# Side-chain swaps in a minibinder against Herpetosiphon DprA-like DNA processing chain A

Target, DprA-like DNA processing chain A from Herpetosiphon (possibly a single domain): MQPETMDRVRVVIAGAVRWTDAGAIQRTLAEFPSTTIVFHGDSPGCDRLAGQVANAMGLTVVPMKKSRADALQYPGEAWKGLNARMLACGADYVLIFHPNIEASHGSKHLAEQAQAAAIPVQIITGTVPVESRSEA

Starting minibinder: DELEEDVDEIEYIANNFDLNAEQLERLMEYAYDQMDRVAEAMERDYDRDNRDRYAQLGERLSELLQGLINQYAELKAADKLAQ

This is the structural model for those sequences.
Amino acid sequence: MQPETMDRVRVVIAGAVRWTDAGAIQRTLAEFPSTTIVFHGDSPGCDRLAGQVANAMGLTVVPMKKSRADALQYPGEAWKGLNARMLACGADYVLIFHPNIEASHGSKHLAEQAQAAAIPVQIITGTVPVESRSEA
Amino acid sequence: DELEEDVDEIEYIANNFDLNAEQLERLMEYAYDQMDRVAEAMERDYDRDNRDRYAQLGERLSELLQGLINQYAELKAADKLAQ
């Protein structure tokens, strides 16, 4: 299918439900062509913020949904099915915005699945170290 | 049987028509609804043969949905360039 189709870059974005750094998303997406298609899981936080940022940058945004079939296949972890579906749609890159991916089974699973599929993964932790809880 | 006929209909439409973005959204939504119906049927049924049939339908729907999502994404991107 490669020779005659347009080569649009496809990016899957995931990350923390509490991610608020739109600038980090914008700076990262600025490295991609203006024809890039952004997929995300439509969760609060990073997903929806990334959709807003990507749309404002003129990129194409495709939100995706979990299904009941995902919940059946992965009880309590329906996001595993969503992650698999997003990657199966032909992702060229995975971007994860999370201050501490080790604390997130969902983001860690997405990264592992992408690596197993030989899809490049970039993890953006922001500008503030996550391990410091003295700020709370 | 009715679930399979509905899945067959999705496949036929996806493979034989040039759908616009709105039509693809509706077909994707319908495909998601059928995935939910299949999952609900599996939840209620303990018969191993029935569960195998539902799993096969779910896999077909997953593959069809993947193709629909890809078509939709490309159409949205093309529409954005055309303005």

All structures and binding outcomes described here were predicted by computer, not measured.

## Target R68, A69 and the R8–R10 pair

The first candidate carried E40R in binder helix 2 and ranked worse than the starting design. The original glutamate had only grazed target R68, and the variant could not be placed reliably on the target. Repulsion between neighboring arginines was a plausible cause. The starting design remained the parent sequence.

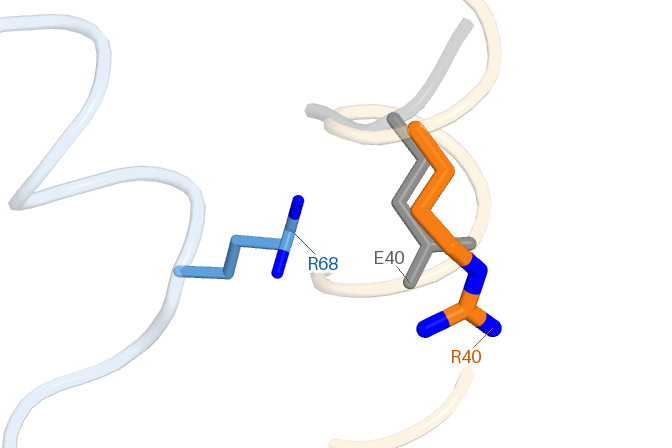
Binder swap E40R beside target R68, with the old side chain in gray, the new one in orange and the target residue in blue. Here and below, any dashes link polar atoms that lie close in one sampled model; the text goes by what most predictions agree on, which may be fewer bonds.

G58I, in binder helix 3, gave stronger predicted binding. Glycine had made no consistent contact, whereas isoleucine rested against target A69. The branched hydrocarbon probably covered a small nonpolar surface that glycine, lacking a side chain, could not reach. This candidate became the parent sequence.

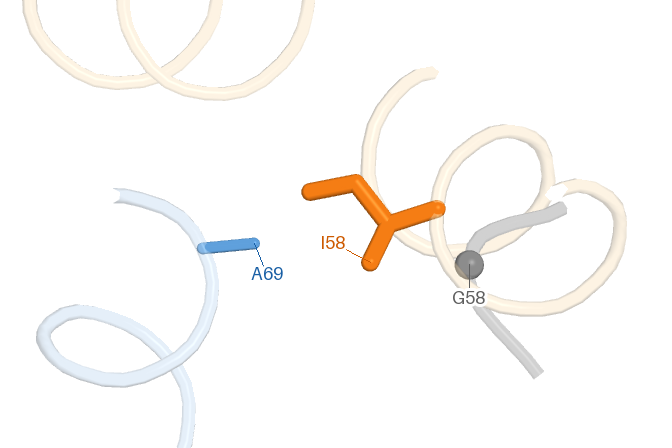
Binder swap G58I with target A69.

The helix 3 swap E74S ranked far worse and was discarded. Binder E74 had formed salt bridges with both R8 and R10 of the target, and with serine there the model found no dependable binding arrangement. Serine is short and uncharged, so it was presumably unable to reach or balance the two arginines.

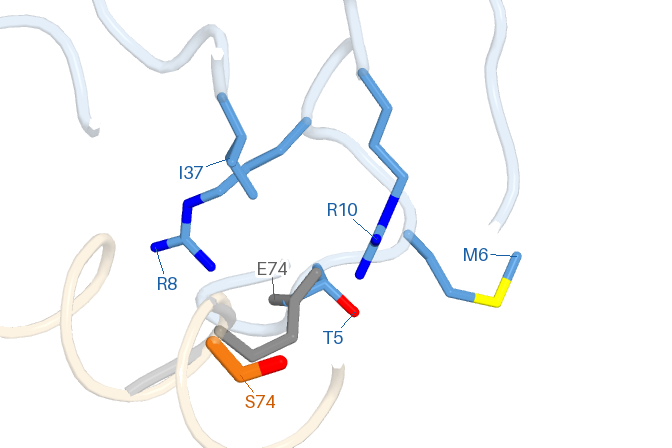
Binder swap E74S among target R8, R10 and I37.

E40D was predicted to be harmless but brought no gain, so E40 stayed. In the current parent sequence, binder E40 lay against target R68 and formed a salt bridge with it. Aspartate, one methylene shorter, kept the bridge without the packing. Together with E40R, this suggested that charge mattered more here than reach.

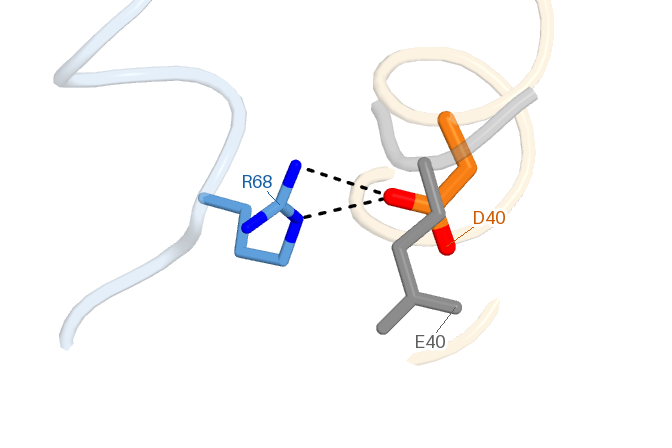
Binder swap E40D next to target R68.

## The target strands and the S67–A69 segment

A candidate combining M35Q in helix 2 with N70D and A73T in helix 3 had much weaker predicted binding and was dropped. Binder M35 had brushed target S67 and A69, binder N70 had hydrogen-bonded to target R10, and binder A73 had sat against target I37 and F39. No trustworthy complex emerged for the variant. A larger, more polar threonine may have fitted poorly on that hydrophobic strand surface, but its effect could not be separated from the other two.

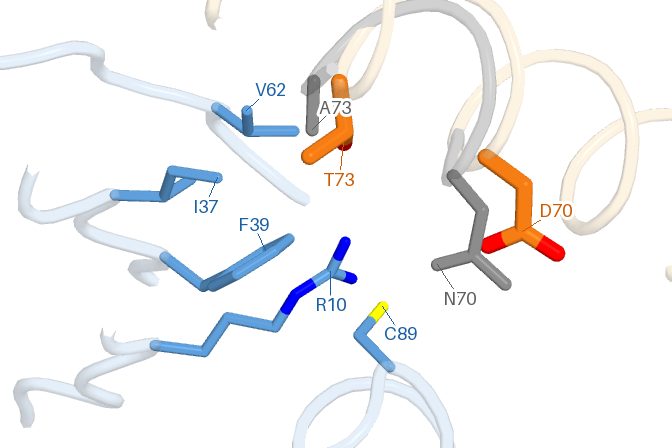
Binder swaps A73T and N70D with target R10, I37, F39, V62 and C89.

On its own, M35D ranked worse, leaving the parent sequence unchanged. Aspartate replaced the methionine's marginal contacts with a hydrogen bond to the backbone of target A69. However, binder D36 lost its hydrogen bonds to target S67 and the R68 backbone, and binder A39 came away from target A69. In this setting, the new bond apparently did not repay the disturbance to its neighbors.

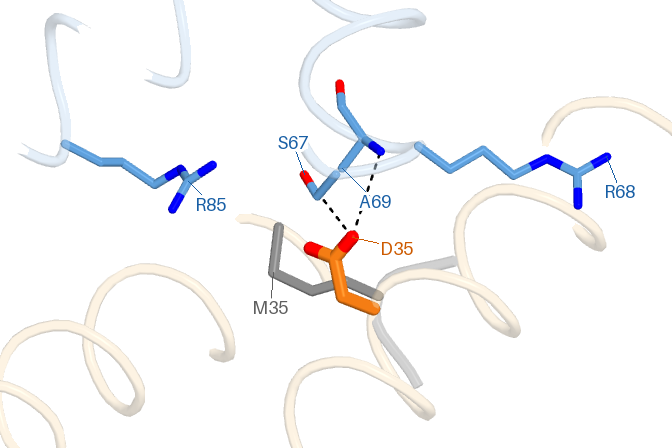
Binder swap M35D near target S67, R68, A69 and R85.

A77L, toward the end of helix 3, was expected to help and was carried forward. Alanine had touched target R8, I37 and T60, while leucine met target R8, T35 and I37. The larger nonpolar side chain probably filled the space over I37 and the carbon-rich parts of its neighbors more completely.

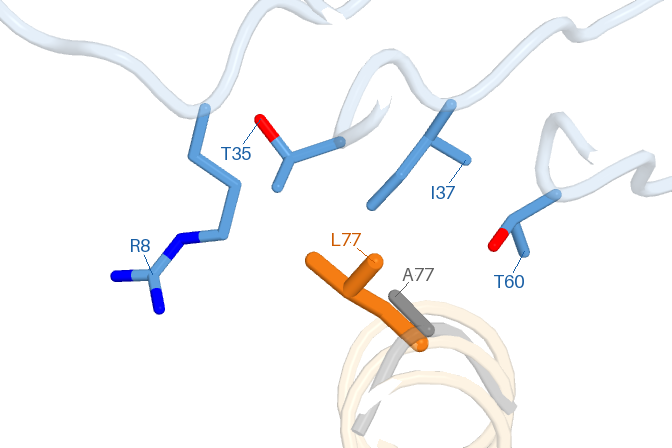
Binder swap A77L with target R8, T35, I37 and T60.

Together, A39V, N70A and E74S ranked far below the new parent sequence and were not kept. Binder A39 had rested on target R68 and A69, binder N70 had bonded to target R10, and binder E74 had paired with target R8 and R10. The variant's placement was too uncertain to assign new contacts. Because E74S alone had been predicted to be very harmful, it could have accounted for the drop, and little could be concluded about the other swaps.

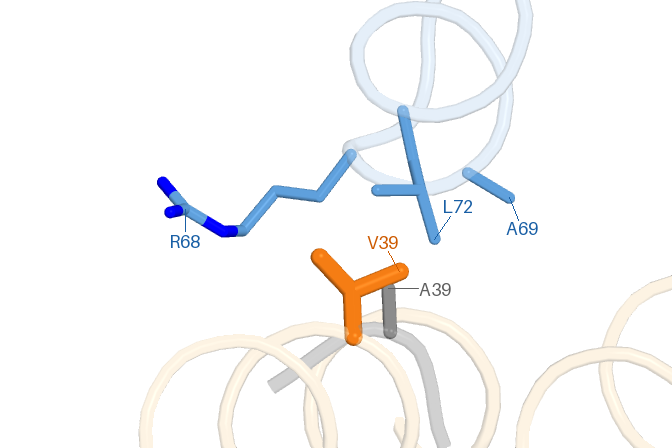
Binder swap A39V facing target R68, A69 and L72.

## The target helices and the G58–T60 edge

Predicted binding was stronger with M35D, A39V and Q66V, and all three entered the parent sequence. Where methionine had made only glancing contact, binder D35 hydrogen-bonded to the backbone of target R68 and A69. These residues begin a helix, where exposed amide groups commonly suit a carboxylate. Binder V39 retained alanine's packing against the same pair. In helix 3, binder V66 gave up glutamine's hydrogen bond to the target A88 backbone but extended its packing from A88 to target R85 and C89.

Elsewhere, binder Y32 gained contact with target S67, binder E29 lost a salt bridge to target K65, and binder D36 again lost both hydrogen bonds. Unlike the case of M35D alone, binder position 39 stayed in touch with target A69. That difference may have mattered, although no single swap could be credited.

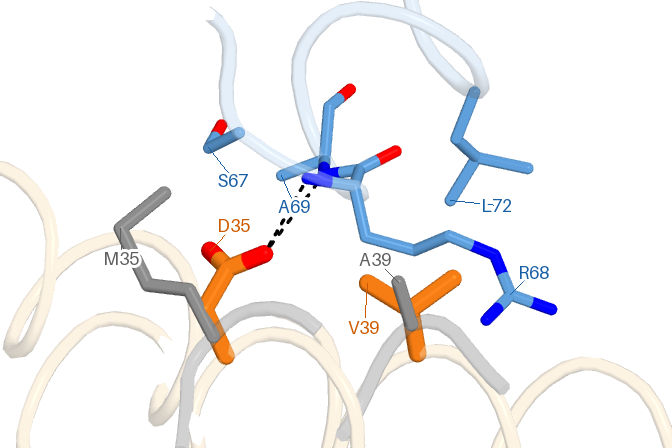
Binder swaps A39V and M35D with target S67, R68, A69 and L72.

The next candidate, with M42Y, N70A and K80R, ranked better and became the parent sequence. In helix 2, binder Y42 settled against target L72, which methionine had scarcely reached. Binder A70 lost asparagine's hydrogen bond to target R10 and most of its contact with target C89. Binder R80 kept lysine's packing along target G58, L59 and T60 and added hydrogen bonds to the backbone of the first two, as suits a guanidinium group facing loop carbonyls. The individual contributions were unresolved, but the bond from binder position 70 was evidently dispensable in this combination.

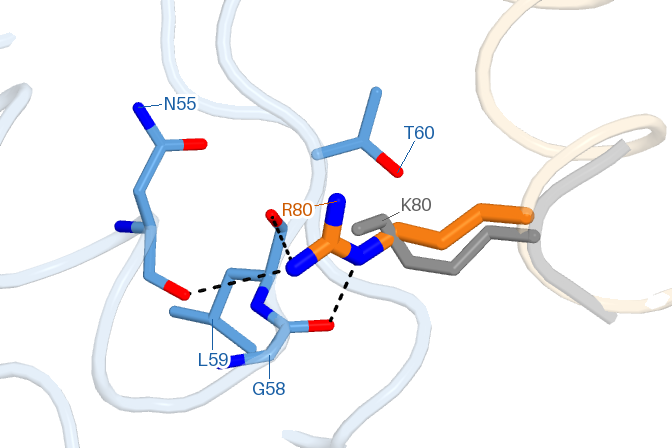
Binder swap K80R alongside target N55, G58, L59 and T60.

## Target V62, M64 and the R68 side chain

I69T in helix 3 was predicted to be harmful and was rejected. Binder I69 had nestled against target M64, R85 and C89, whereas threonine reached only M64 and C89. Target R85 instead gained a hydrogen bond with binder Y32 and contact with binder V66. These additions seemingly failed to offset placing a smaller, hydroxyl-bearing side chain on a largely nonpolar patch.

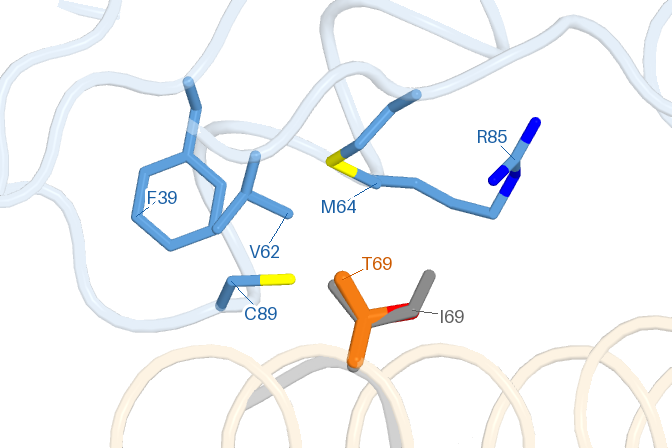
Binder swap I69T among target F39, V62, M64, R85 and C89.

With E43M in helix 2, predicted binding was far weaker, so the glutamate was retained. Binder E43 had formed a salt bridge with target R68, and the methionine variant yielded no convincing complex. Methionine offers similar length without the charge, which pointed to the ion pair as the important feature.

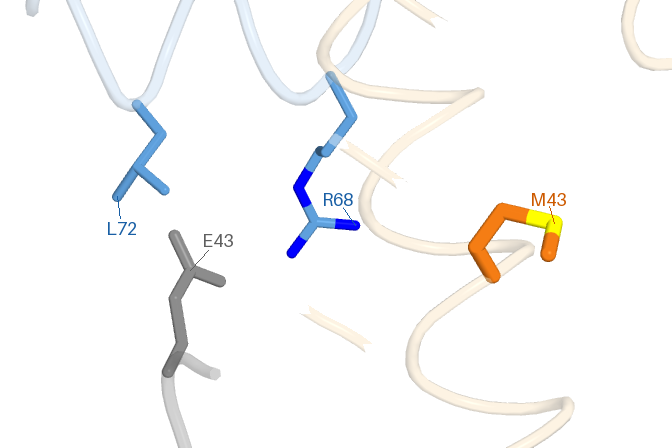
Binder swap E43M, overlaid on the parent sequence's pose, with target R68 and L72.

Combining E43M, I69T and L75V gave a candidate that ranked far worse and was set aside. Binder M43 lay against target L72 in place of the salt bridge to target R68, and binder T69 again kept target M64 and C89 while losing R85. Neither leucine nor valine at binder position 75 engaged the target consistently. The result agreed with the two single swaps and revealed little about L75V.

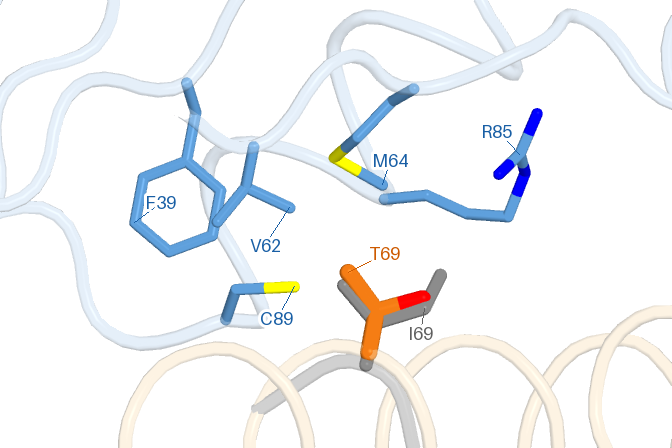
Binder swap I69T from the three-swap candidate, with target F39, V62, M64, R85 and C89.

The set D36A, S62M and Y72L was expected to hurt and was not adopted. Binder A36 leaned on target R68, which aspartate had only skimmed, and binder M62 reached target S67 and A69, where serine had had no stable partner. In contrast, binder L72 lost the tyrosine's contact with target V62. Farther along helix 3, binder L77 parted from target T60 and binder L81 from target T35. Removing the aromatic ring may have loosened this end of the helix, though Y72L was never tested alone.

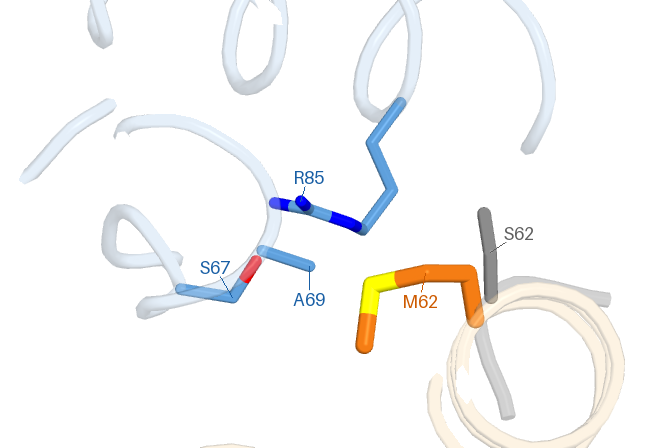
Binder swap S62M near target S67, A69 and R85.

## The target backbone from T60 to A69

Y32N, D35H and E40K, all in helix 2, ranked far worse as a group and were discarded. In the parent sequence, binder Y32 had hydrogen-bonded to the target K65 backbone and lain against target K65 and S67. Binder D35 had held the backbone of target R68 and A69, with binder E40 just touching R68.

The variant was modelled in a different pose. Binder N32 grazed target G23 and R27, binder H35 hydrogen-bonded to target T20 and contacted both it and D21, and binder K40 found no regular partner. Losing the backbone bonds while adding positive charge near target R68 may have disfavored the original site.

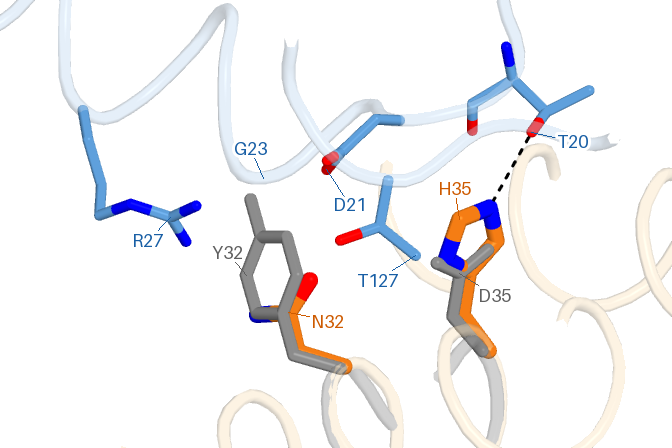
Binder swaps D35H and Y32N, with the old binder overlaid on the new pose, near target T20, D21, G23 and R27.

K76P was predicted to weaken binding greatly, and the lysine stayed. Binder K76 had run alongside target T60 and hydrogen-bonded to the backbone of target V61. No reliable placement was found for the variant. Proline cannot donate such a bond and tends to distort helices, so it may also have displaced neighboring helix 3 contacts.

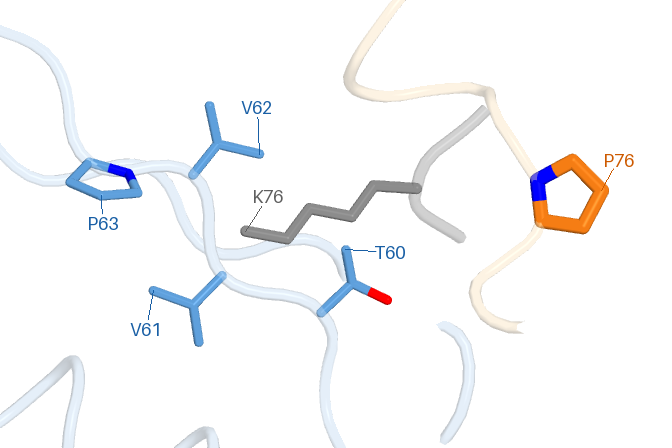
Binder swap K76P, overlaid on the parent sequence's pose, with target T60, V61, V62 and P63.

A candidate bearing Y32R, I69W and E74V ranked far worse and was dropped. The swaps replaced the binder's partners for target K65 and S67, for the M64, R85 and C89 patch, and for the R8–R10 pair, respectively. The resulting complex was too uncertain to interpret. Loss of the binder E74 charge was a likely contributor, given E74S, while repulsion from target K65 and crowding by tryptophan were further possibilities.

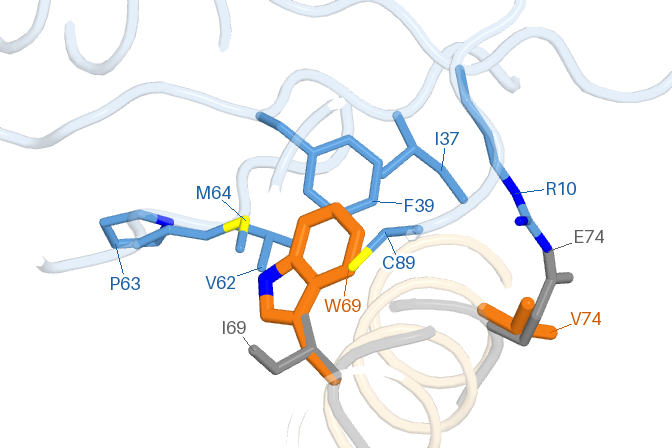
Binder swaps I69W and E74V, overlaid on the parent sequence's pose, with target R10, I37, F39, M64 and C89.

E29D in helix 2 left the ranking essentially unchanged and was not taken up. Binder E29 had already lost its salt bridge to target K65, and neither it nor aspartate made a lasting contact. Shortening an unengaged side chain while preserving its charge presumably altered little.

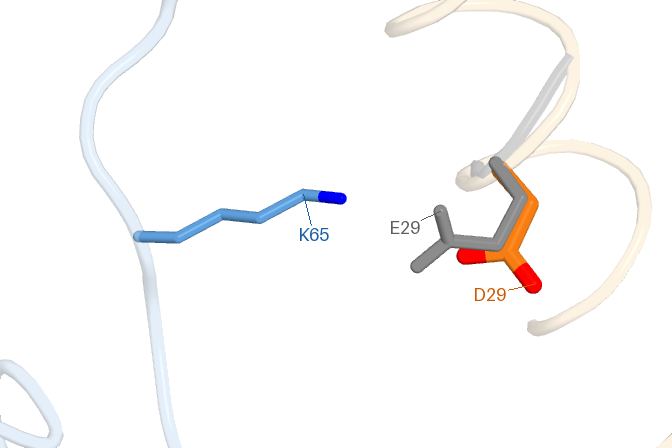
Binder swap E29D with target K65.

## The interface as a whole

The best-ranked design was: DELEEDVDEIEYIANNFDLNAEQLERLMEYAYDQDDRVVEAYERDYDRDNRDRYAQLIERLSELLVGLIAQYAELKLADRLAQ

It carried M35D, A39V, M42Y, G58I, Q66V, N70A, A77L and K80R. It ranked far better than the starting design, and its interface was predicted with confidence.

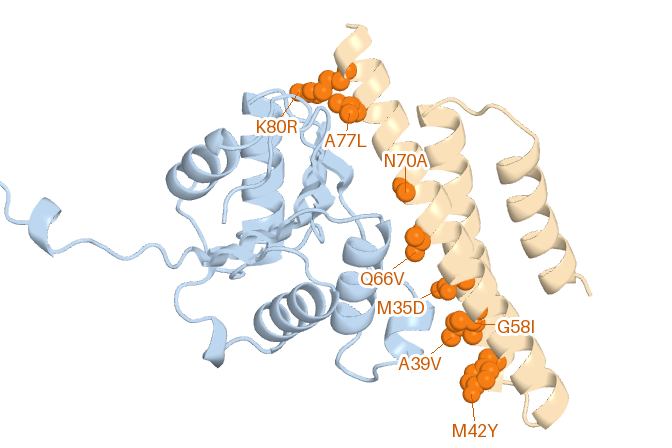
The whole final complex, with the target in pale blue, the binder in pale orange and side chains that differ from the start as orange spheres.

The predictions favored acidic side chains opposite the target's arginines. Binder E74 facing target R8 and R10, and binder E43 facing target R68, had the clearest support, since a single neutral swap at either ranked far worse. Binder position 40 accepted glutamate or aspartate.

They also favored nonpolar packing along helix 3. Single swaps supported binder I69 on target M64, R85 and C89, and binder L77 over target I37. Isoleucine was preferred to glycine at binder position 58, although its contact with target A69 was not evident in the final complex. Less direct evidence supported a small binder A73 against target I37 and F39, an aromatic binder Y72 on target V62, and binder V66 on target A88 and C89. In helix 2, binder V39 and Y42, each introduced with other swaps, covered target L72.

Hydrogen bonds from binder Y32, D35, K76 and R80 to the target backbone completed the modelled interface, though D35 was favored only in the company of V39 and V66. The predictions argued against neutralizing binder E43 or E74, placing positive charge at binder position 40, making binder position 69 smaller and polar, or putting proline at position 76 of helix 3. They also disfavored several candidates that gained a new contact while giving up established ones.